Q: The target is the ribosomal processing cysteine protease Prp from Lachnospiraceae, and the binder is a 68-residue minibinder.
Target sequence: MPSVVFLYSERSETGMIHVKIRPDGLSVDGHAGAGPYGHDIVCAAVSALTFTLEAALRELSQDGIESCTEPAGHVSVKWQKLSDTGRAYVDAWFLGICMVANSYNCITFV
Starting binder, the first reference: SNEMGKKLVGTLAVAIQAAEKIGGKEFASRFRAVIKALKAIFEKNKDEMSQDIRDDFNDKVDELEDLL

Predicted starting complex, target first:
Amino acid sequence: MPSVVFLYSERSETGMIHVKIRPDGLSVDGHAGAGPYGHDIVCAAVSALTFTLEAALRELSQDGIESCTEPAGHVSVKWQKLSDTGRAYVDAWFLGICMVANSYNCITFV
Amino acid sequence: SNEMGKKLVGTLAVAIQAAEKIGGKEFASRFRAVIKALKAIFEKNKDEMSQDIRDDFNDKVDELEDLL
């Protein structure tokens, strides 16, 4: 394995989940792979929170969103503008992310 | 309980990390309702917390407000 690939793979495979928040969306990277204690639990929790947010925005508040689940270990959700209800769903998602991050130290904001 | 209080302090510390990355103005415009909810939970339960935990929570609130 080339040393650059090994270093990049080691960071991804050691399981820090990177959360990015922008005015028009959010993304989560690092769902797959080995990581510190609790990484699999964190991956499951973050995936559930994010998939639930996507479904809530699409079906409950009926906000226009685009989502992407490629490559493996990546999820992004983008919007132009959210309804007040959709914004509240993002608030709930963020609270959930903070609670998980506090419990398992596997999440960093980028 | 002190366990609940520790969880609130830690959750707020994570929110501070997010505010540092997003920027205080962006964070405030997006997530002030989340901070309000954490404060409300704290107020409802603070009599069950030690003074150290109450002080820690208030210090974290002050730290976050300084970023906004």
The structures here are computed models, and every change in binding is a prediction, not a measurement. The first round is A18K/F31A. In the reference, the binder's Ala18, in helix 1, lies against the target's Phe94 and Phe109, while its Phe31, in helix 2, covers the target's Ile21 and Phe94. What happens with both swaps?

A: Computed binding goes down sharply, so the reference stays as it was. The model no longer places the binder with any confidence, so no new contacts can be read. One likely reason is that the pair puts a charge beside greasy target residues and removes an aromatic ring from them. The round can't say which swap does the harm.

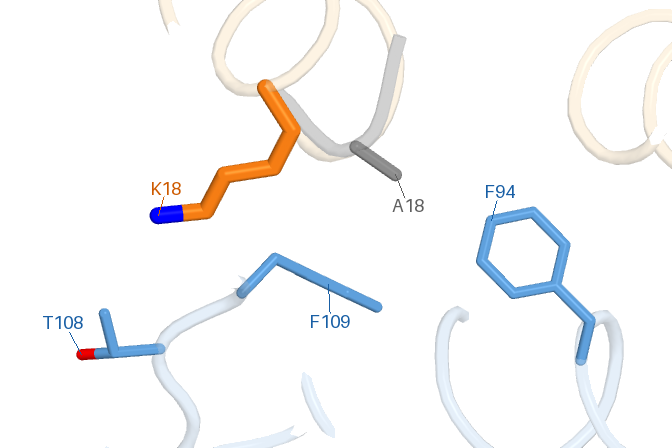
A18K in close-up, with the old side chain in gray, the new one in orange and the target's Phe94, Thr108 and Phe109 in blue. These views use one predicted model apiece and draw its polar contacts as dashes; only those that persist from model to model count as bonds in the text.

Q: The next round is K7Q/F27N. The binder's Lys7, in helix 1, only grazes the target's Asn102. Its Phe27, in helix 2, rests on the target's Phe94. What do these two do?

A: Together they are expected to enhance affinity, and both carry forward into a new reference. Gln7 now hydrogen-bonds to the target's Asn102 through both its backbone and its side chain. Asn27 gives up Phe94 and sits lightly near the target's Ile21, Arg22 and Pro23. The new polar contact at Asn102 may help, but the swaps came together, so neither earns the credit alone.

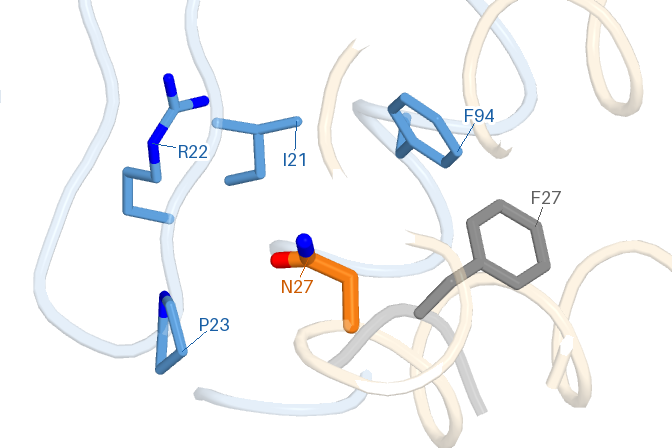
F27N in close-up, with the target's Ile21, Arg22, Pro23 and Phe94.

Q: Now G10H/T11V, on neighboring residues of helix 1. The binder's Gly10 has slight contact with the target's Asn102, and its Thr11 nestles against the target's Cys98 and Met99. How does the pair fare?

A: The modelled interaction gets much weaker, and the reference is unchanged. Again the binder's placement becomes unreliable, which leaves no contacts to interpret. Histidine is far larger than glycine, so crowding is a plausible cause, though T11V changes the same patch and can't be cleared.

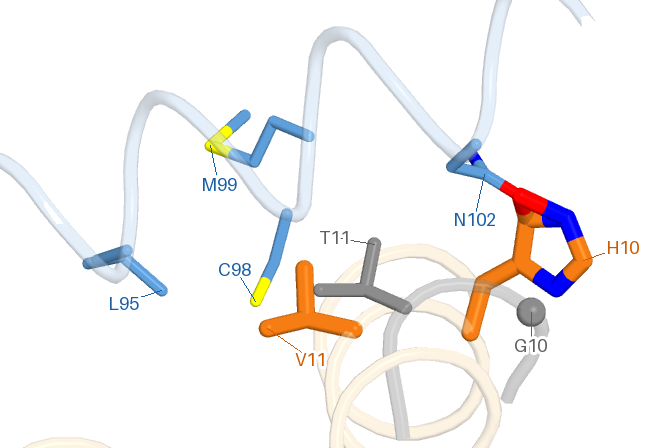
G10H and T11V in close-up, with the target's Leu95, Cys98, Met99 and Asn102.

Q: Next comes R30Y, in helix 2. The binder's Arg30 forms a salt bridge with the target's Asp91 and also lies along the target's Val90 and Phe94. What does tyrosine do there?

A: It is expected to enhance affinity, and Tyr30 joins the reference. The salt bridge is gone. In its place, the ring covers the target's Ile21, Arg87, Val90 and Phe94, and the side chain hydrogen-bonds to the backbone of the target's Arg22 and Gly25. Tyrosine probably suits this spot because it offers a broad aromatic face and a polar hydroxyl at once.

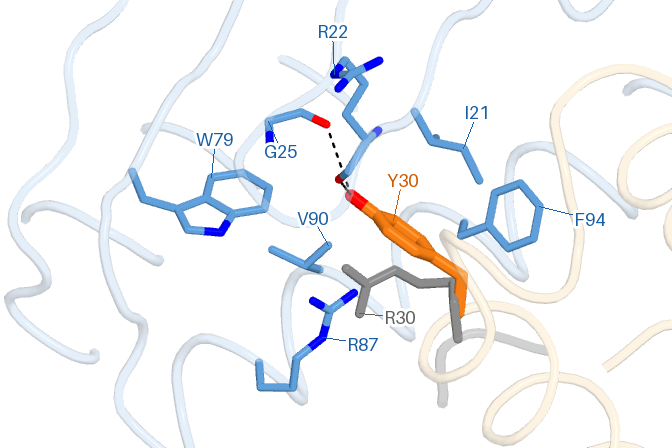
R30Y in close-up, with the target's Ile21, Arg22, Gly25, Trp79, Arg87, Val90 and Phe94.

Q: What about T11S? The binder's Thr11 is still seated against the target's Cys98 and Met99.

A: Computed binding goes down, so Thr11 stays. Ser11 has only loose contact with the target's Cys98, Met99 and Asn102. Serine keeps the hydroxyl but lacks threonine's methyl group, and that small loss of greasy surface is the likely cause.

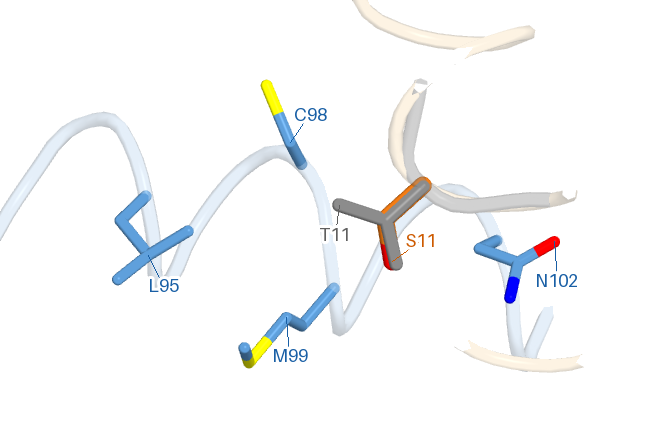
T11S in close-up, with the target's Leu95, Cys98, Met99 and Asn102.

Q: K21W is next, near the end of helix 1. The binder's Lys21 makes only light contact with the target's Thr108 and Phe109. Does a large aromatic change that?

A: The swap is expected to reduce affinity by a wide margin, and Lys21 is kept. Trp21 touches the same two target residues just as lightly as lysine did. The contacts don't explain so large a drop.

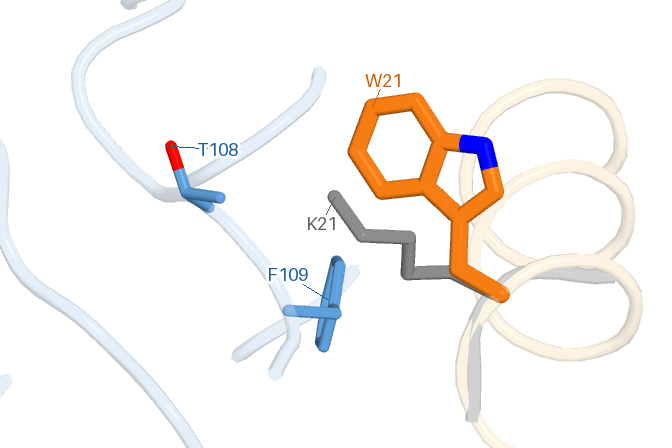
K21W in close-up, with the target's Thr108 and Phe109.

Q: The next round is Q7M, which replaces the glutamine that hydrogen-bonds to the target's Asn102.

A: Predicted affinity hardly moves, and the reference keeps Gln7. Met7 loses the hydrogen bond and just brushes the target's Met99 and Asn102. That suggests the bond is worth little on its own in this model, perhaps because methionine's greasy side chain makes up for it.

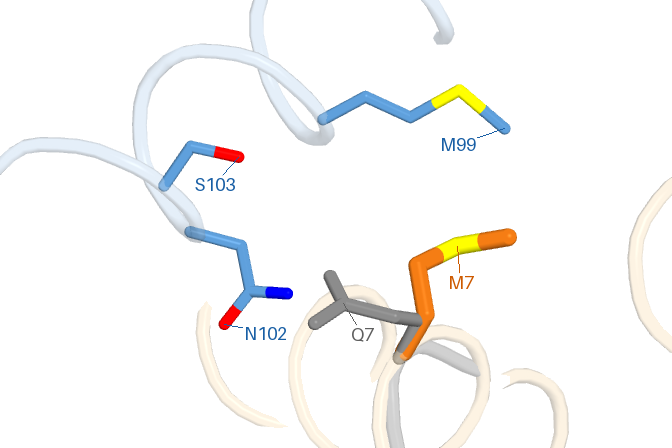
Q7M in close-up, with the target's Met99, Asn102 and Ser103.

Q: Now two tryptophans in helix 2, Y30W/L38W. The binder's Tyr30 covers the target's Ile21, Arg87, Val90 and Phe94 and bonds to the backbone of Arg22 and Gly25. Its Leu38 sits on the target's Leu95. What is the result?

A: The modelled interaction gets far weaker, so neither swap is kept. Trp30 reaches the target's Pro23 and Trp79 but loses Arg87 and the bond to Gly25, while Trp38 adds the target's Met99 to Leu95. Nearby, the binder's Asn27 and Phe31 both come away from the target's Ile21. More surface is touched in places, yet the bulk may be disturbing its neighbors. The two swaps can't be separated.

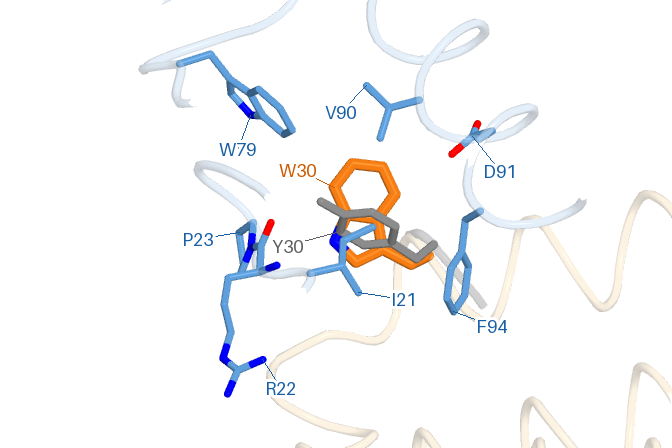
Y30W in close-up, with the target's Ile21, Arg22, Pro23, Trp79, Val90, Asp91 and Phe94.

Q: Then A33D, also in helix 2, where the binder's Ala33 rests against the target's Asp91.

A: It is expected to reduce affinity, and Ala33 remains. Asp33 still sits against the target's Asp91, now with two negative charges close together, and their repulsion is the probable reason. The binder's Ser29 gains contact with the target's Arg87 as Tyr30 loses it.

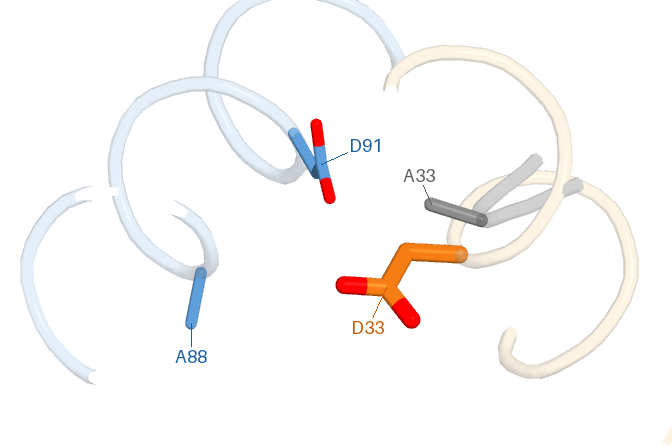
A33D in close-up, with the target's Ala88 and Asp91.

Q: Position 21 comes up again with K21I. The reference still has Lys21 in light contact with the target's Thr108 and Phe109.

A: Computed binding goes down, and lysine holds its place. Ile21 settles on the target's Val110, but the binder's Ile22 loses that same residue. One greasy contact replaces another, which accounts for a lack of gain but not clearly for the loss.

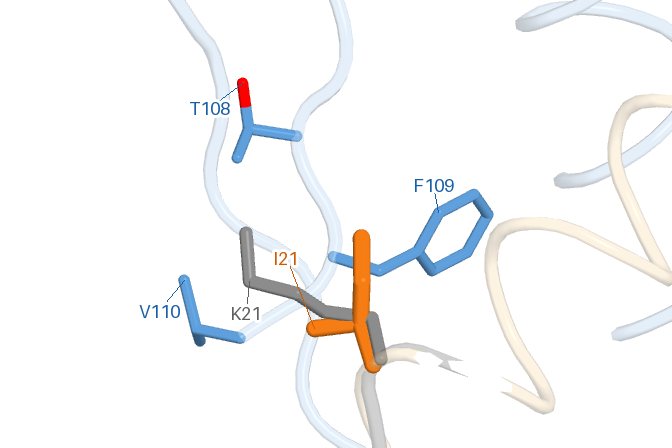
K21I in close-up, with the target's Thr108, Phe109 and Val110.

Q: Next is K6E/S29P. The binder's Lys6, in helix 1, has no steady contact with the target, and its Ser29, in helix 2, lightly meets the target's Arg87 and Asp91.

A: The pair leaves predicted binding about where it was, and the reference is not updated. Glu6 still finds no lasting partner, and Pro29 meets the same two target residues as lightly as serine. Neither position carries much of the interface here, which fits the flat result, though two small opposing effects could also cancel.

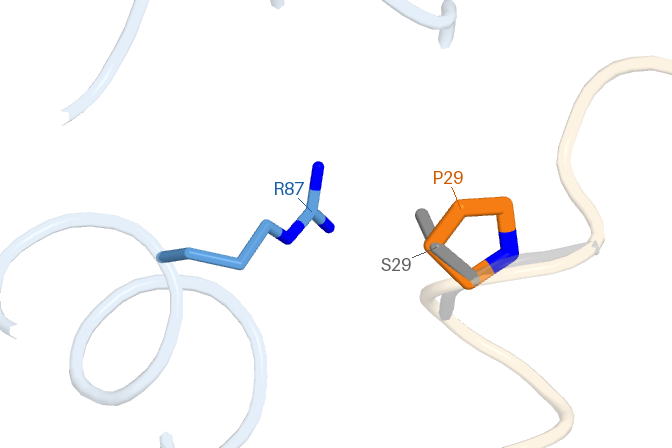
S29P in close-up, with the target's Arg87.

Q: T11L now tries a larger side chain where Thr11 contacts the target's Cys98 and Met99.

A: The modelled interaction gets weaker, and Thr11 stays once more. Leu11 keeps both contacts and adds the target's Asn102, but the binder's Val34 and Leu38 lose their hold on the target's Leu95. The extra size probably costs more around it than it gains.

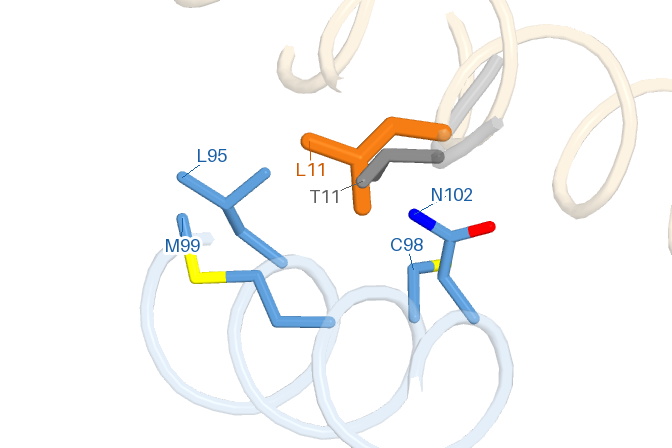
T11L in close-up, with the target's Leu95, Cys98, Met99 and Asn102.

Q: What of F31I in helix 2? The binder's Phe31 covers the target's Ile21 and Phe94.

A: There is no real change in expected affinity, so Phe31 is retained. Ile31 keeps Phe94 but drops Ile21. Around it, the binder's Ser29 gains a hydrogen bond to the target's Arg87 and Ala18 gains Phe94, while Ile22 loses Phe109 and Val110, and Asn27 loses Ile21. These gains and losses may roughly balance, with isoleucine still greasy enough for Phe94.

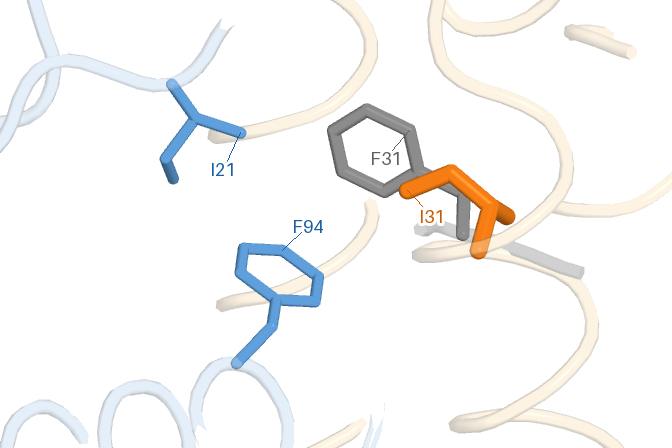
F31I in close-up, with the target's Ile21 and Phe94.

Q: Next is I22T, at the end of helix 1, where the binder's Ile22 lies against the target's Ile21, Phe109 and Val110.

A: Computed binding goes up, and Thr22 enters the reference. It keeps the target's Ile21 but gives up Phe109 and Val110. Meanwhile the binder's Asn27 gains a side-chain hydrogen bond to the backbone of the target's Ile21. That new polar contact may outweigh the lost greasy ones.

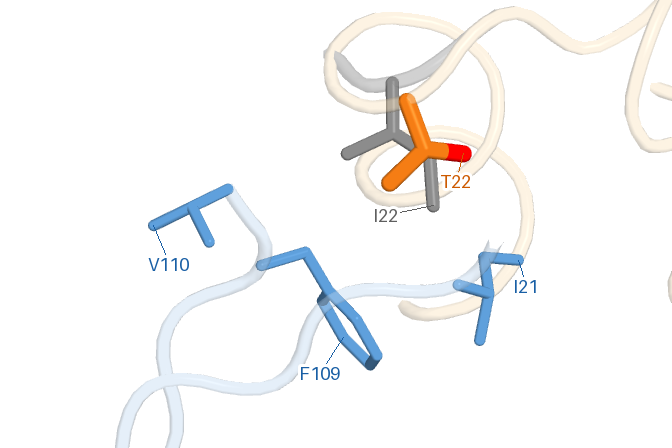
I22T in close-up, with the target's Ile21, Phe109 and Val110.

Q: V14I follows, in helix 1. The binder's Val14 contacts the target's Cys98, Ala101, Asn102 and Phe109.

A: Predicted affinity stays level, and valine is kept. Ile14 touches the same four target residues. The two side chains are alike in character and close in size, so the pocket seems to accept either.

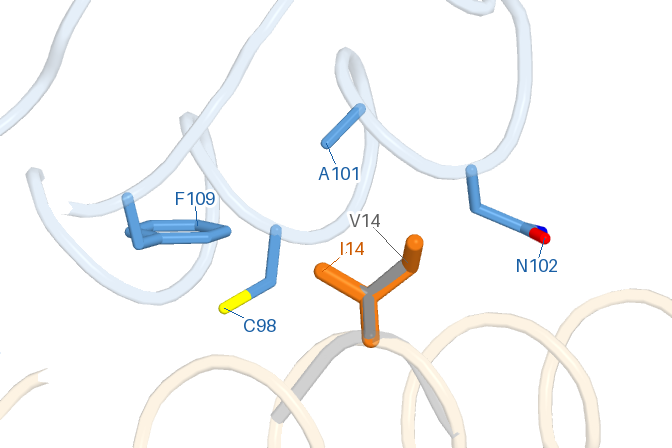
V14I in close-up, with the target's Cys98, Ala101, Asn102 and Phe109.

Q: And A15S, one residue along? The binder's Ala15 has slight contact with the target's Cys98.

A: Again the prediction is essentially flat, and Ala15 stays. Ser15 meets Cys98 just as lightly, so one small side chain has replaced another with little at stake.

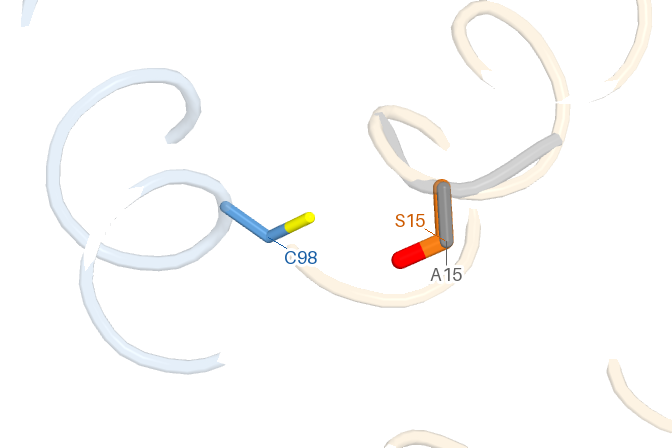
A15S in close-up, with the target's Cys98.

Q: Which design stands as the best overall?

A: It is the reference set by I22T, which carries K7Q/F27N, R30Y and I22T. Its predicted binding is far stronger than the starting design's.
Best design: SNEMGKQLVGTLAVAIQAAEKTGGKENASYFRAVIKALKAIFEKNKDEMSQDIRDDFNDKVDELEDLL

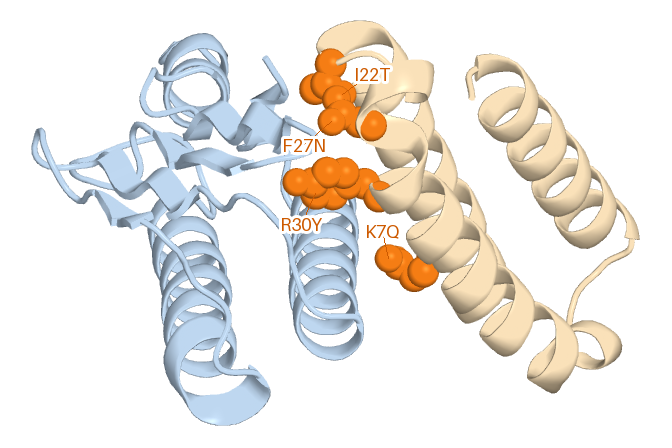
The whole final complex, with the target in pale blue, the binder in pale orange and the side chains that differ from the start as orange spheres.

Q: What does this target want from a binder, then?

A: The predictions favor two helices lying over a largely greasy surface, with polar groups at chosen points. Tyrosine at binder position 30 is the clearest anchor: it covers the target's Ile21, Val90 and Phe94 and bonds to the backbone of Arg22 and Gly25. It outdoes arginine, while tryptophan was tried only alongside L38W.

Position 11 wants threonine's exact size against the target's Cys98 and Met99, since serine and leucine both do worse. Position 14 needs a mid-sized greasy residue, valine or isoleucine, and position 31 accepts phenylalanine or isoleucine over Phe94. Leu38 and Val34 cover the target's Leu95.

Near the target's Ile21, threonine at 22 is favored over isoleucine. Asparagine at 27 bonds well there in the final model, though its own share is unproven because it arrived with K7Q. At position 7, glutamine and methionine score alike.

The things to avoid are an acid at 33, beside the target's Asp91, and tryptophan or isoleucine in place of Lys21. Lysine at 18 and histidine at 10 are also suspect, but each was tried only as half of a pair that failed in the predictions.